Biochemist: The target is a YlbF family regulator from Thermoactinomyces: MVNPYDHAHQLARSIRASQQYLEVKEAKRKLEENPKFREMLDKFTEKRLQMQTLYLQGKQPSPEQSEEMEKLSTAIQGVPAITAYLQAEERLIFLLQDLQRIIMEPVEDIFGKEMK

The starting nanobody, numbered sequentially along its chain, is: EVQLVESGGGLVEAGGSLRLSCVASGLTFSLMNMAWFRQVPGQEREFVSHINALSQLKYYADSVKGRFTISRDNAKNAMYLQMNELKPDDTAVYYCAADLGLYIRHDPRSEYAFWGQGTQVTVSS

Here is the predicted structure of the unmutated complex.
């Protein structure tokens, strides 16, 4: 009898061994070696979340908020440790989403495509 | 309010080229992850290409890789799709999309908050 939980645990081990996972883990380690870079990314992430909340409420950021974010974005793009982390994170996202699509494919004929 | 406006579609013979543009307003464009999607009537919307705002990573669906090139010009609040070696199968309405993409569970190939109205591309054989 095939047990999908056993295969799911094998998949989790494969993810931990993947190049994408290892690259994010190493990029995060390097980022955290310099607290200033980690703080820059954390601040940027927090402010982007604030902007997302405004957009979801049908609002727009103020000119002052937009200017602050653009300056922070420019500063972040000038830091290789941060940009390497962001690139590695996106590659891991692609892997995880491909795996999710593969897992959901068998049930698409029951529920239809694109189970959000 | 937020608006994304596509242009540059039209009729072209197979093997030809087109360049699509998407101009954005009501957004802080330089911070937005941008993408192109396409849709054929009666089918679900299909991912074509993506460009990340910060990392500048570009990604293409397998069906267009090597033929299409995505780019952006933050000074003009614009994104572009250069489409070369067009095939009849590329015939669709092309949409631009934008989102901030704030977390690891955001899939840049499907999850966008803002969408344009689309531009028709028709490739004749």
């Amino acid at each position: 009898m095939v047990n999908p939980y056993d295969h799911a645990h094998q998949l989790a081990r494969s993810i931990r061994a993947s190049q994408q996972y290892l690259e994010v883990k190493e990029a995060k380690r390097k980022l955290e070696e310099n607290p200033k870079f980690r703080e820059m990314l954390d601040k940027f992430t927090e402010k982007r979340l604030q902007m997302q909340t405004l957009y979801l409420q049908g609002k727009q950021p103020s000119p002052e908020q937009s200017e602050e974010m653009e300056k922070l974005s420019t500063a972040i793009q000038g830091v290789p440790a941060i940009t390497a982390y962001l690139q590695a994170e996106e590659r891991l996202i692609f892997l995880l989403q491909d795996l999710q699509r593969i897992i959901m494919e068998p049930v698409e004929d029951i529920f239809g495509k694109e189970m959000k | 309010e937020v608006q994304l406006v596509e242009s540059g579609g039209g009729l072209v013979e197979a093997g030809g080229s087109l360049r699509l543009s998407c101009v954005a307003s009501g957004l802080t464009f330089s911070l937005m992850n941008m993408a192109w999607f396409r849709q054929v009537p009666g089918q679900e919307r299909e991912f074509v290409s993506h460009i990340n705002a910060l990392s500048q990573l570009k990604y293409y669906a397998d069906s267009v890789k090597g033929r299409f090139t995505i780019s952006r010009d933050n000074a003009k609040n614009a994104m572009y799709l250069q489409m070369n070696e067009l095939k009849p199968d590329d015939t669709a309405v092309y949409y631009c999309a934008a989102d901030l993409g704030l977390y690891i569970r955001h899939d840049p190939r499907s999850e966008y908050a803002f969408w344009g109205q689309g531009t028709q591309v028709t490739v004749s054989s």

Structural biologist: Every structure and outcome here is a computational prediction, unconfirmed by experiment.

Biochemist: The first step is L54F+Y103N, in the binder's CDR2 and CDR3 loops. What happens?

Structural biologist: Predicted binding is about the same, so the starting design remains the parent sequence. Binder L54 lies against target F44, Q77 and L86. Phenylalanine keeps F44 and L86 and trades Q77 for R48, suggesting that this greasy patch accepts either hydrophobic shape. Binder residue 103 only grazes target I93, before and after.

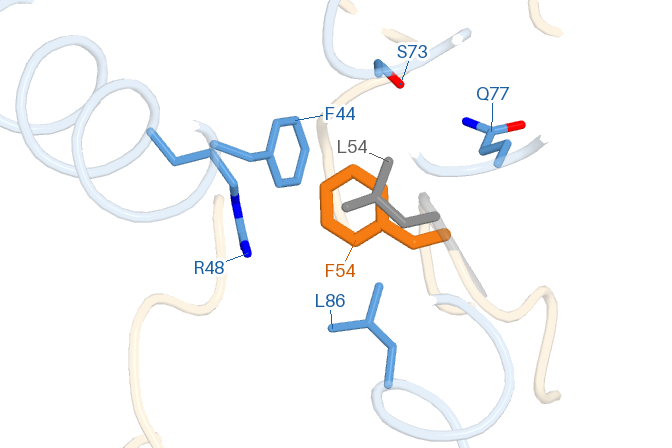
L54F near target F44, R48, Q77 and L86, with the old side chain gray, the new one orange and target residues blue. The close-ups each come from a single predicted structure, whose polar contacts are dashed; the description keeps to bonds found in a majority of the models.

Biochemist: What about L31V+L57V, in CDR1 and CDR2?

Structural biologist: The pair is predicted to bind about as well, and is not kept. The shorter binder V31 still meets target F44 and M69, but loses M51 and a backbone hydrogen bond to R48. Binder residue 57 shifts from target E90 and R91 to Q87. Contacts gained by binder T28 and L54 may offset the losses.

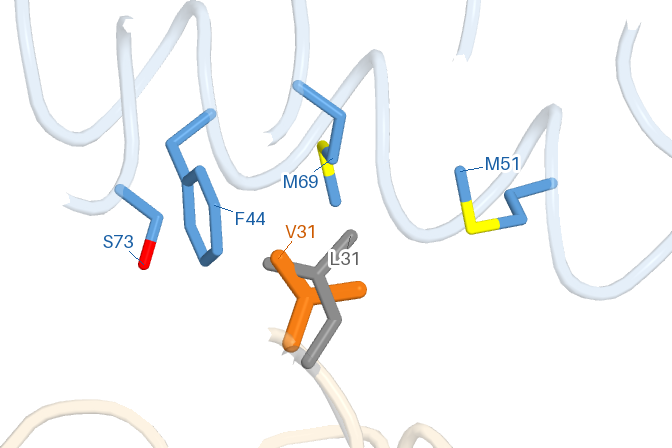
L31V beside target F44, M51, M69 and S73.

Biochemist: And T28V+P108D, in CDR1 and CDR3?

Structural biologist: This variant is predicted to bind better and becomes the parent sequence. Valine resembles threonine without its hydroxyl, so binder residue 28 now rests against target S66 instead of hydrogen bonding to it, while its backbone bond to Y55 stays. Binder P108 touched target F94, whereas D108 has no steady partner. Elsewhere, some contacts go, but binder Y103 settles against target E89 and I93 and hydrogen bonds to E89. That may be the benefit, though neither substitution can be credited alone.

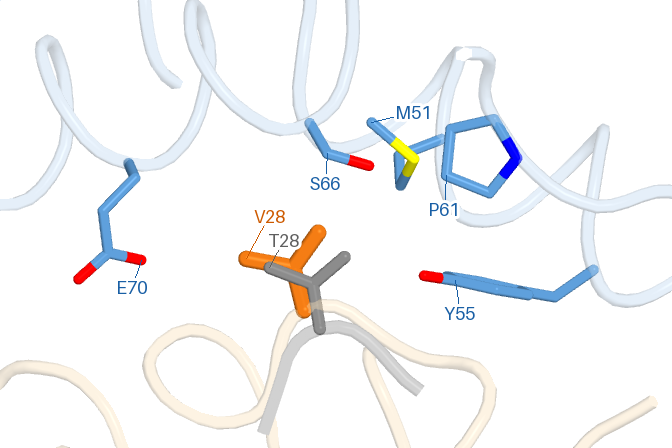
T28V among target M51, Y55, S66 and E70.

Biochemist: How does N52M+H106Y, in CDR2 and CDR3, compare?

Structural biologist: It is a poorer predicted binder, and the parent sequence stands. Binder N52 hydrogen bonds to target E90, which methionine can only lean against. Binder Y106 keeps the histidine's contact with target F94 and adds E90, while binder S55 loses its hold on target Q87. A weakened polar network around CDR2 is a plausible cause.

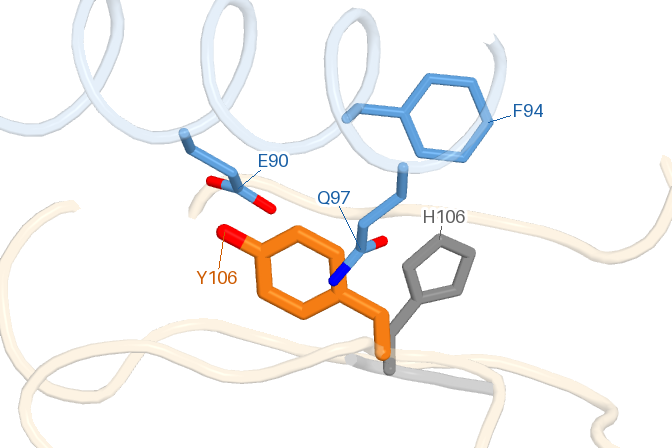
H106Y with target E90, F94 and Q97.

Biochemist: Next is L57Y+R105T+H106W, in the same loops.

Structural biologist: That is predicted to bind worse and is dropped. Binder L57 spans target Q87, E90 and R91, but tyrosine engages only R91, adding a hydrogen bond there. Binder T105 removes a positive charge near target R101 yet makes little contact, and W106 stays on target F94. Binder S55 again loses its backbone bond to target Q87, so bulky rings may be displacing CDR2.

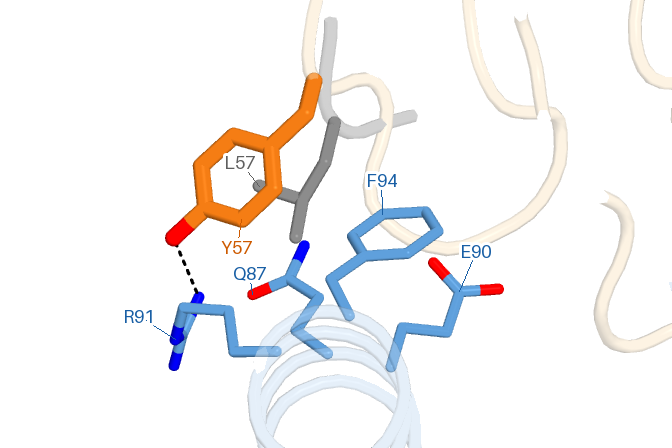
L57Y beside target Q87, E90, R91 and F94.

Biochemist: What does L100W+D107W do in CDR3?

Structural biologist: Predicted binding hardly changes, and the parent sequence stays. Binder L100 nestles among target R48, M51, Q52 and Y55, with a backbone bond to R48, while tryptophan merely brushes R48. Binder W107 gives up the aspartate's salt bridge to target R101. The contacts don't explain why these losses cost so little.

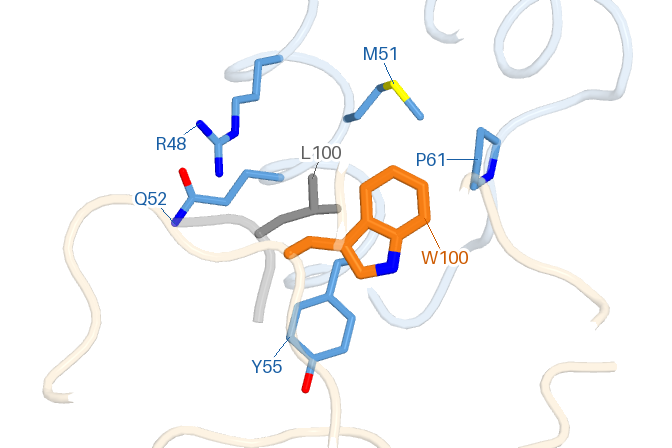
L100W near target R48, M51, Q52 and Y55.

Biochemist: And Q56G+R105Q, in CDR2 and CDR3?

Structural biologist: It is an equally good predicted binder, more or less, and is not carried forward. Binder Q56 only skims target Q77, so glycine has little to lose. Neutral binder Q105 lies against target R101, where arginine put like charges together. That repulsion appears to matter little.

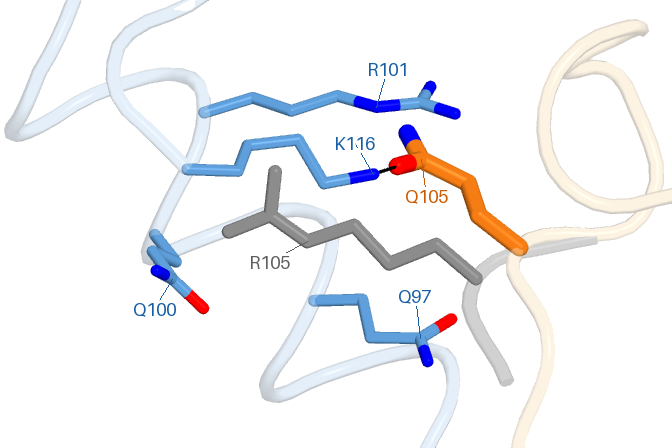
R105Q with target Q97, Q100, R101 and K116.

Biochemist: What comes of G26Y+S55R+D107T, across all three loops?

Structural biologist: It is predicted to bind far worse and is discarded. No reliable placement emerges, so only the old contacts can guide us. Binder G26 sits at the edge of target Y55 and Q60, and S55 hydrogen bonds to target Q87 and E90. Large replacements could crowd either spot. Binder T107 cannot form the salt bridge to target R101, but losing that was tolerated with D107W, which points toward the other substitutions.

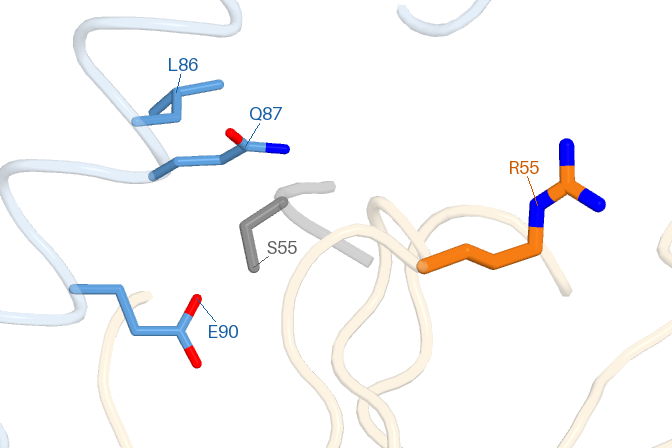
S55R near target L86, Q87 and E90, with the variant laid onto the earlier design's pose.

Biochemist: Then L54K+Y59F+D99V, in CDR2 and CDR3?

Structural biologist: This is a far poorer predicted binder, so the parent sequence holds. The complex is too uncertain to read new contacts. Binder L54 lay against target F44 and R48, an awkward place for a positive lysine. Binder Y59 rested on target E90 and F94, and D99 was just within reach of target Q52. Lysine is a reasonable suspect, but the others may contribute.

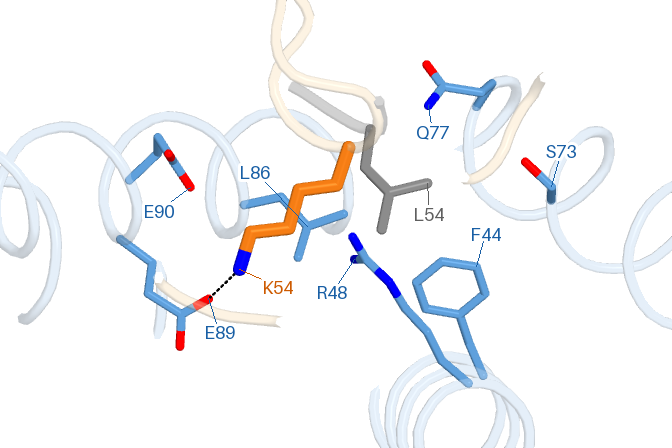
L54K with target F44, R48, L86 and E90.

Biochemist: How about L102M+H106I, both in CDR3?

Structural biologist: The result is a better predicted binder and the new parent sequence. Binder M102 keeps the leucine's contact with target R48 but leaves L49. Binder I106 replaces histidine against target F94, and a nonpolar side chain may suit that ring better. The backbone of binder A53 also gains a hydrogen bond to target Q77. The shares of the two substitutions can't be separated.

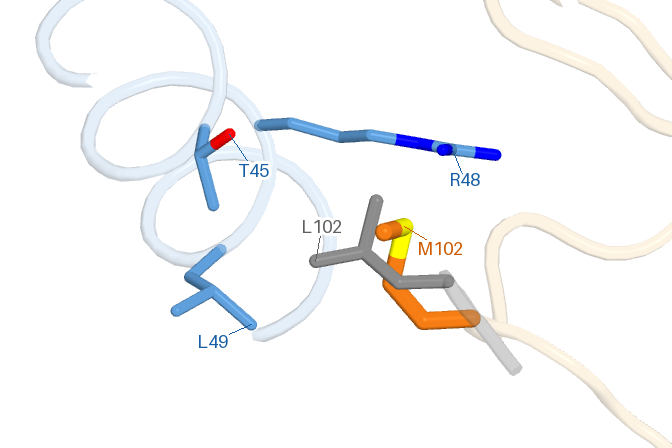
L102M beside target T45, R48 and L49.

Biochemist: What follows from L54I+S55T+Q56L, all in CDR2?

Structural biologist: Together they are predicted to bind better, and all three enter the parent sequence. Binder I54 stays on target F44, leaves L86 and gains a backbone bond to Q77. Binder T55 keeps the serine's hydrogen bonds to target Q87 and E90 and, with its extra methyl group, picks up L86. Binder L56 loses the glutamine's bond to target Q77. The loop may simply fit more snugly, with polar contacts preserved beside the hydrophobic ones.

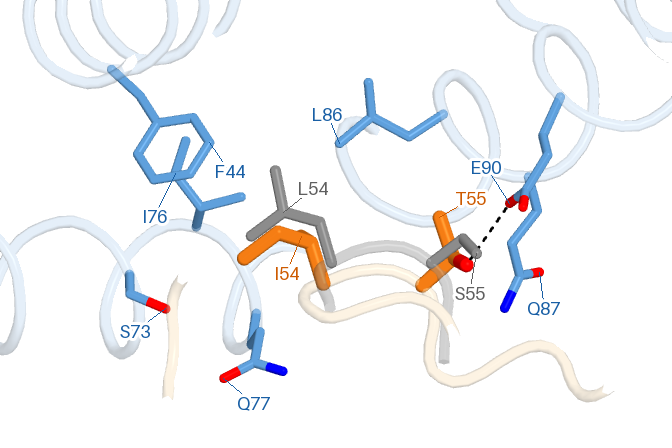
L54I and S55T among target F44, Q77, L86, Q87 and E90.

Biochemist: And N52K+I54S+F114V, in CDR2 and CDR3?

Structural biologist: That combination is predicted to bind far worse and is set aside. It has no dependable docked arrangement. In the parent sequence, binder N52 hydrogen bonds to target E90, I54 covers target F44, and F114 meets target Y55. Serine and valine offer less hydrophobic surface, and lysine may be too long despite its complementary charge. Any of these could be responsible.

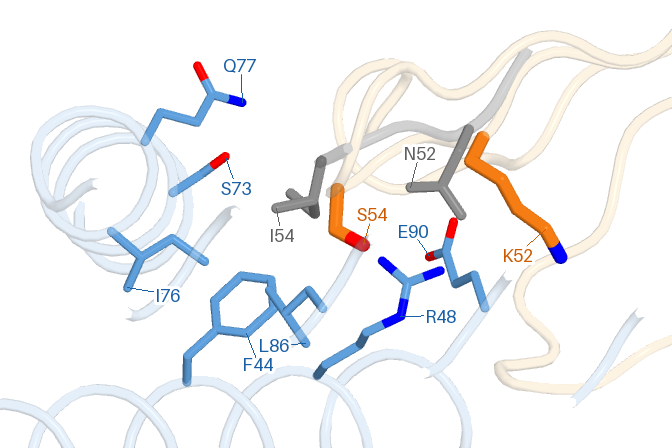
I54S and N52K near target F44, Q77, L86 and E90.

Biochemist: What about L56K+I106V, in those loops too?

Structural biologist: Predicted binding stays level, so neither is adopted. Binder K56 hydrogen bonds to target Q77, which leucine only grazed, but the backbone of binder I54 loses its own bond there, perhaps an even trade. Binder V106 still touches target F94, so a smaller branched side chain seems sufficient.

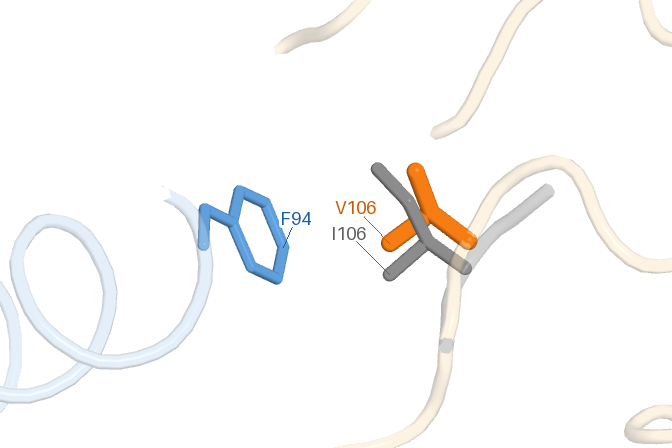
I106V beside target F94.

Biochemist: How does S30E+L31V+I54P fare, in CDR1 and CDR2?

Structural biologist: It is predicted to bind much as before, leaving the parent sequence in place. Binder E30 exchanges the serine's hydrogen bond to target E70 for bonds to S73, T74 and Q77. Binder V31 again loses target M51, which binder V28 now reaches. Binder P54 gives up the backbone bond to target Q77 but remains against F44, consistent with nonpolar character mattering more than exact shape there.

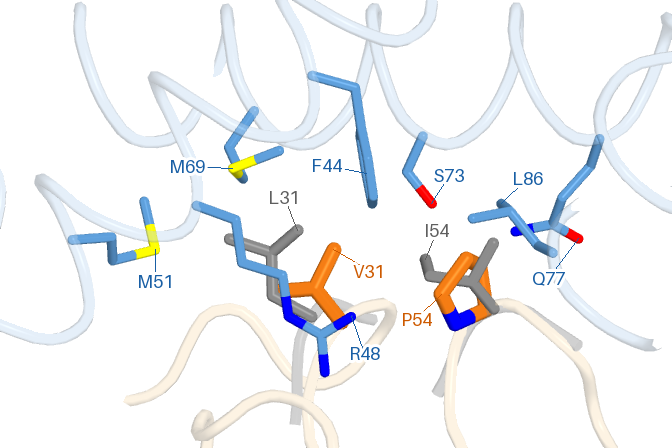
L31V and I54P with target F44, R48, M51, M69 and Q77.

Biochemist: And N33Q+Y59F, also in CDR1 and CDR2?

Structural biologist: This is a far poorer predicted binder and is not retained. Binder residue 33 makes only glancing contact with target R48 either way. Binder F59 still lies against target E90 and F94, but lacks the hydroxyl with which tyrosine bonds to E90. That is the clearest loss, and Y59F also featured in an earlier steep drop. It never appears alone, however, so its role is an inference.

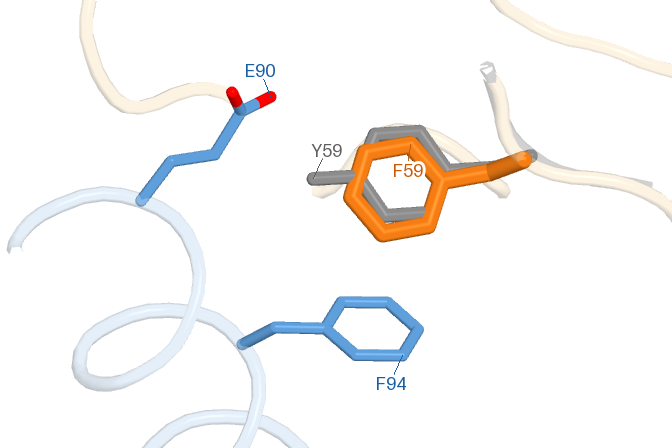
Y59F beside target E90 and F94.

Biochemist: What happens with G26T+D99P+Y103S, in CDR1 and CDR3?

Structural biologist: It is predicted to bind worse, so the parent sequence is unchanged. Binder Y103 lies along target E89 and I93 and hydrogen bonds to E89, while serine has no steady contact. Binder P99 loses a faint contact with target Q52, and T26 stays peripheral near target Y55, but binder L27 and V28 both let go of Y55. Either region could account for the decline.

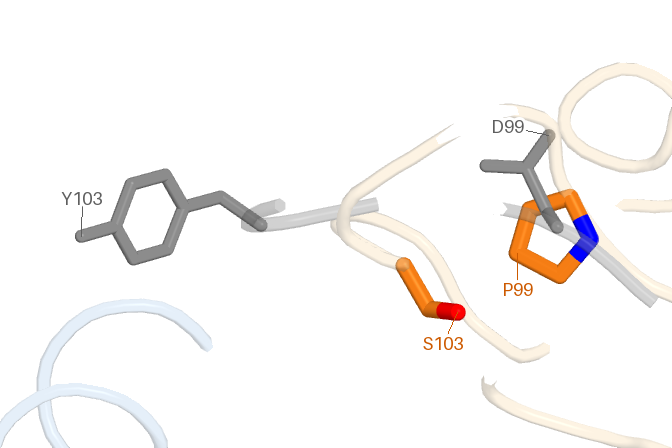
Y103S and D99P, with the old binder laid onto the new pose and no target residue close enough to draw.

Biochemist: Which design comes out best overall?

Structural biologist: The one carrying T28V+L54I+S55T+Q56L+L102M+H106I+P108D. It is predicted to bind far better than the start, with a moderately confident interface: EVQLVESGGGLVEAGGSLRLSCVASGLVFSLMNMAWFRQVPGQEREFVSHINAITLLKYYADSVKGRFTISRDNAKNAMYLQMNELKPDDTAVYYCAADLGMYIRIDDRSEYAFWGQGTQVTVSS

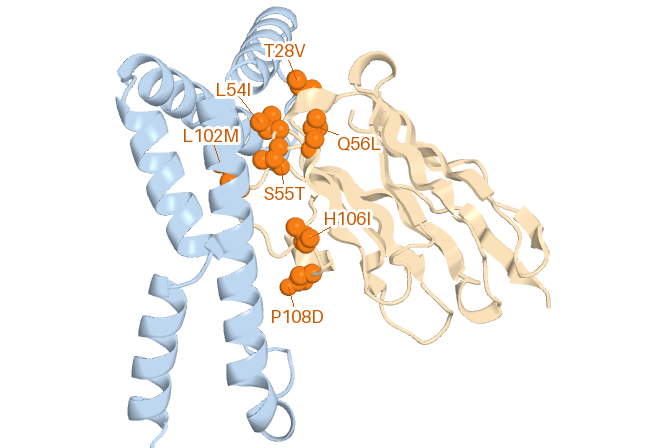
The whole final complex, with the target pale blue, the binder pale orange and side chains that differ from the start as orange spheres.

Biochemist: So what does this target want from a binder?

Structural biologist: The predictions favor hydrophobic cover for its exposed helical surface, with hydrogen bonds alongside. Target F44 takes nonpolar side chains at binder 31 and 54, target F94 suits isoleucine or valine at 106, and target Y55 is surrounded by binder V2, L27, V28, L100 and F114. Target E90 gathers hydrogen bonds from binder N52, T55 and Y59, so those positions appear to need a compact amide, a small hydroxyl side chain and a tyrosine. Binder Y103 adds contact with target E89 and I93, although asparagine was tolerated before that contact formed.

Binder positions 56 and 105 look permissive, and even L100 and D107 can be replaced together with little predicted change. The predictions disfavor lysine or serine at 54, long side chains at 52 and 55, and removing the hydroxyl of Y59. Since those substitutions always came with others, each is a suspected liability rather than an isolated cause.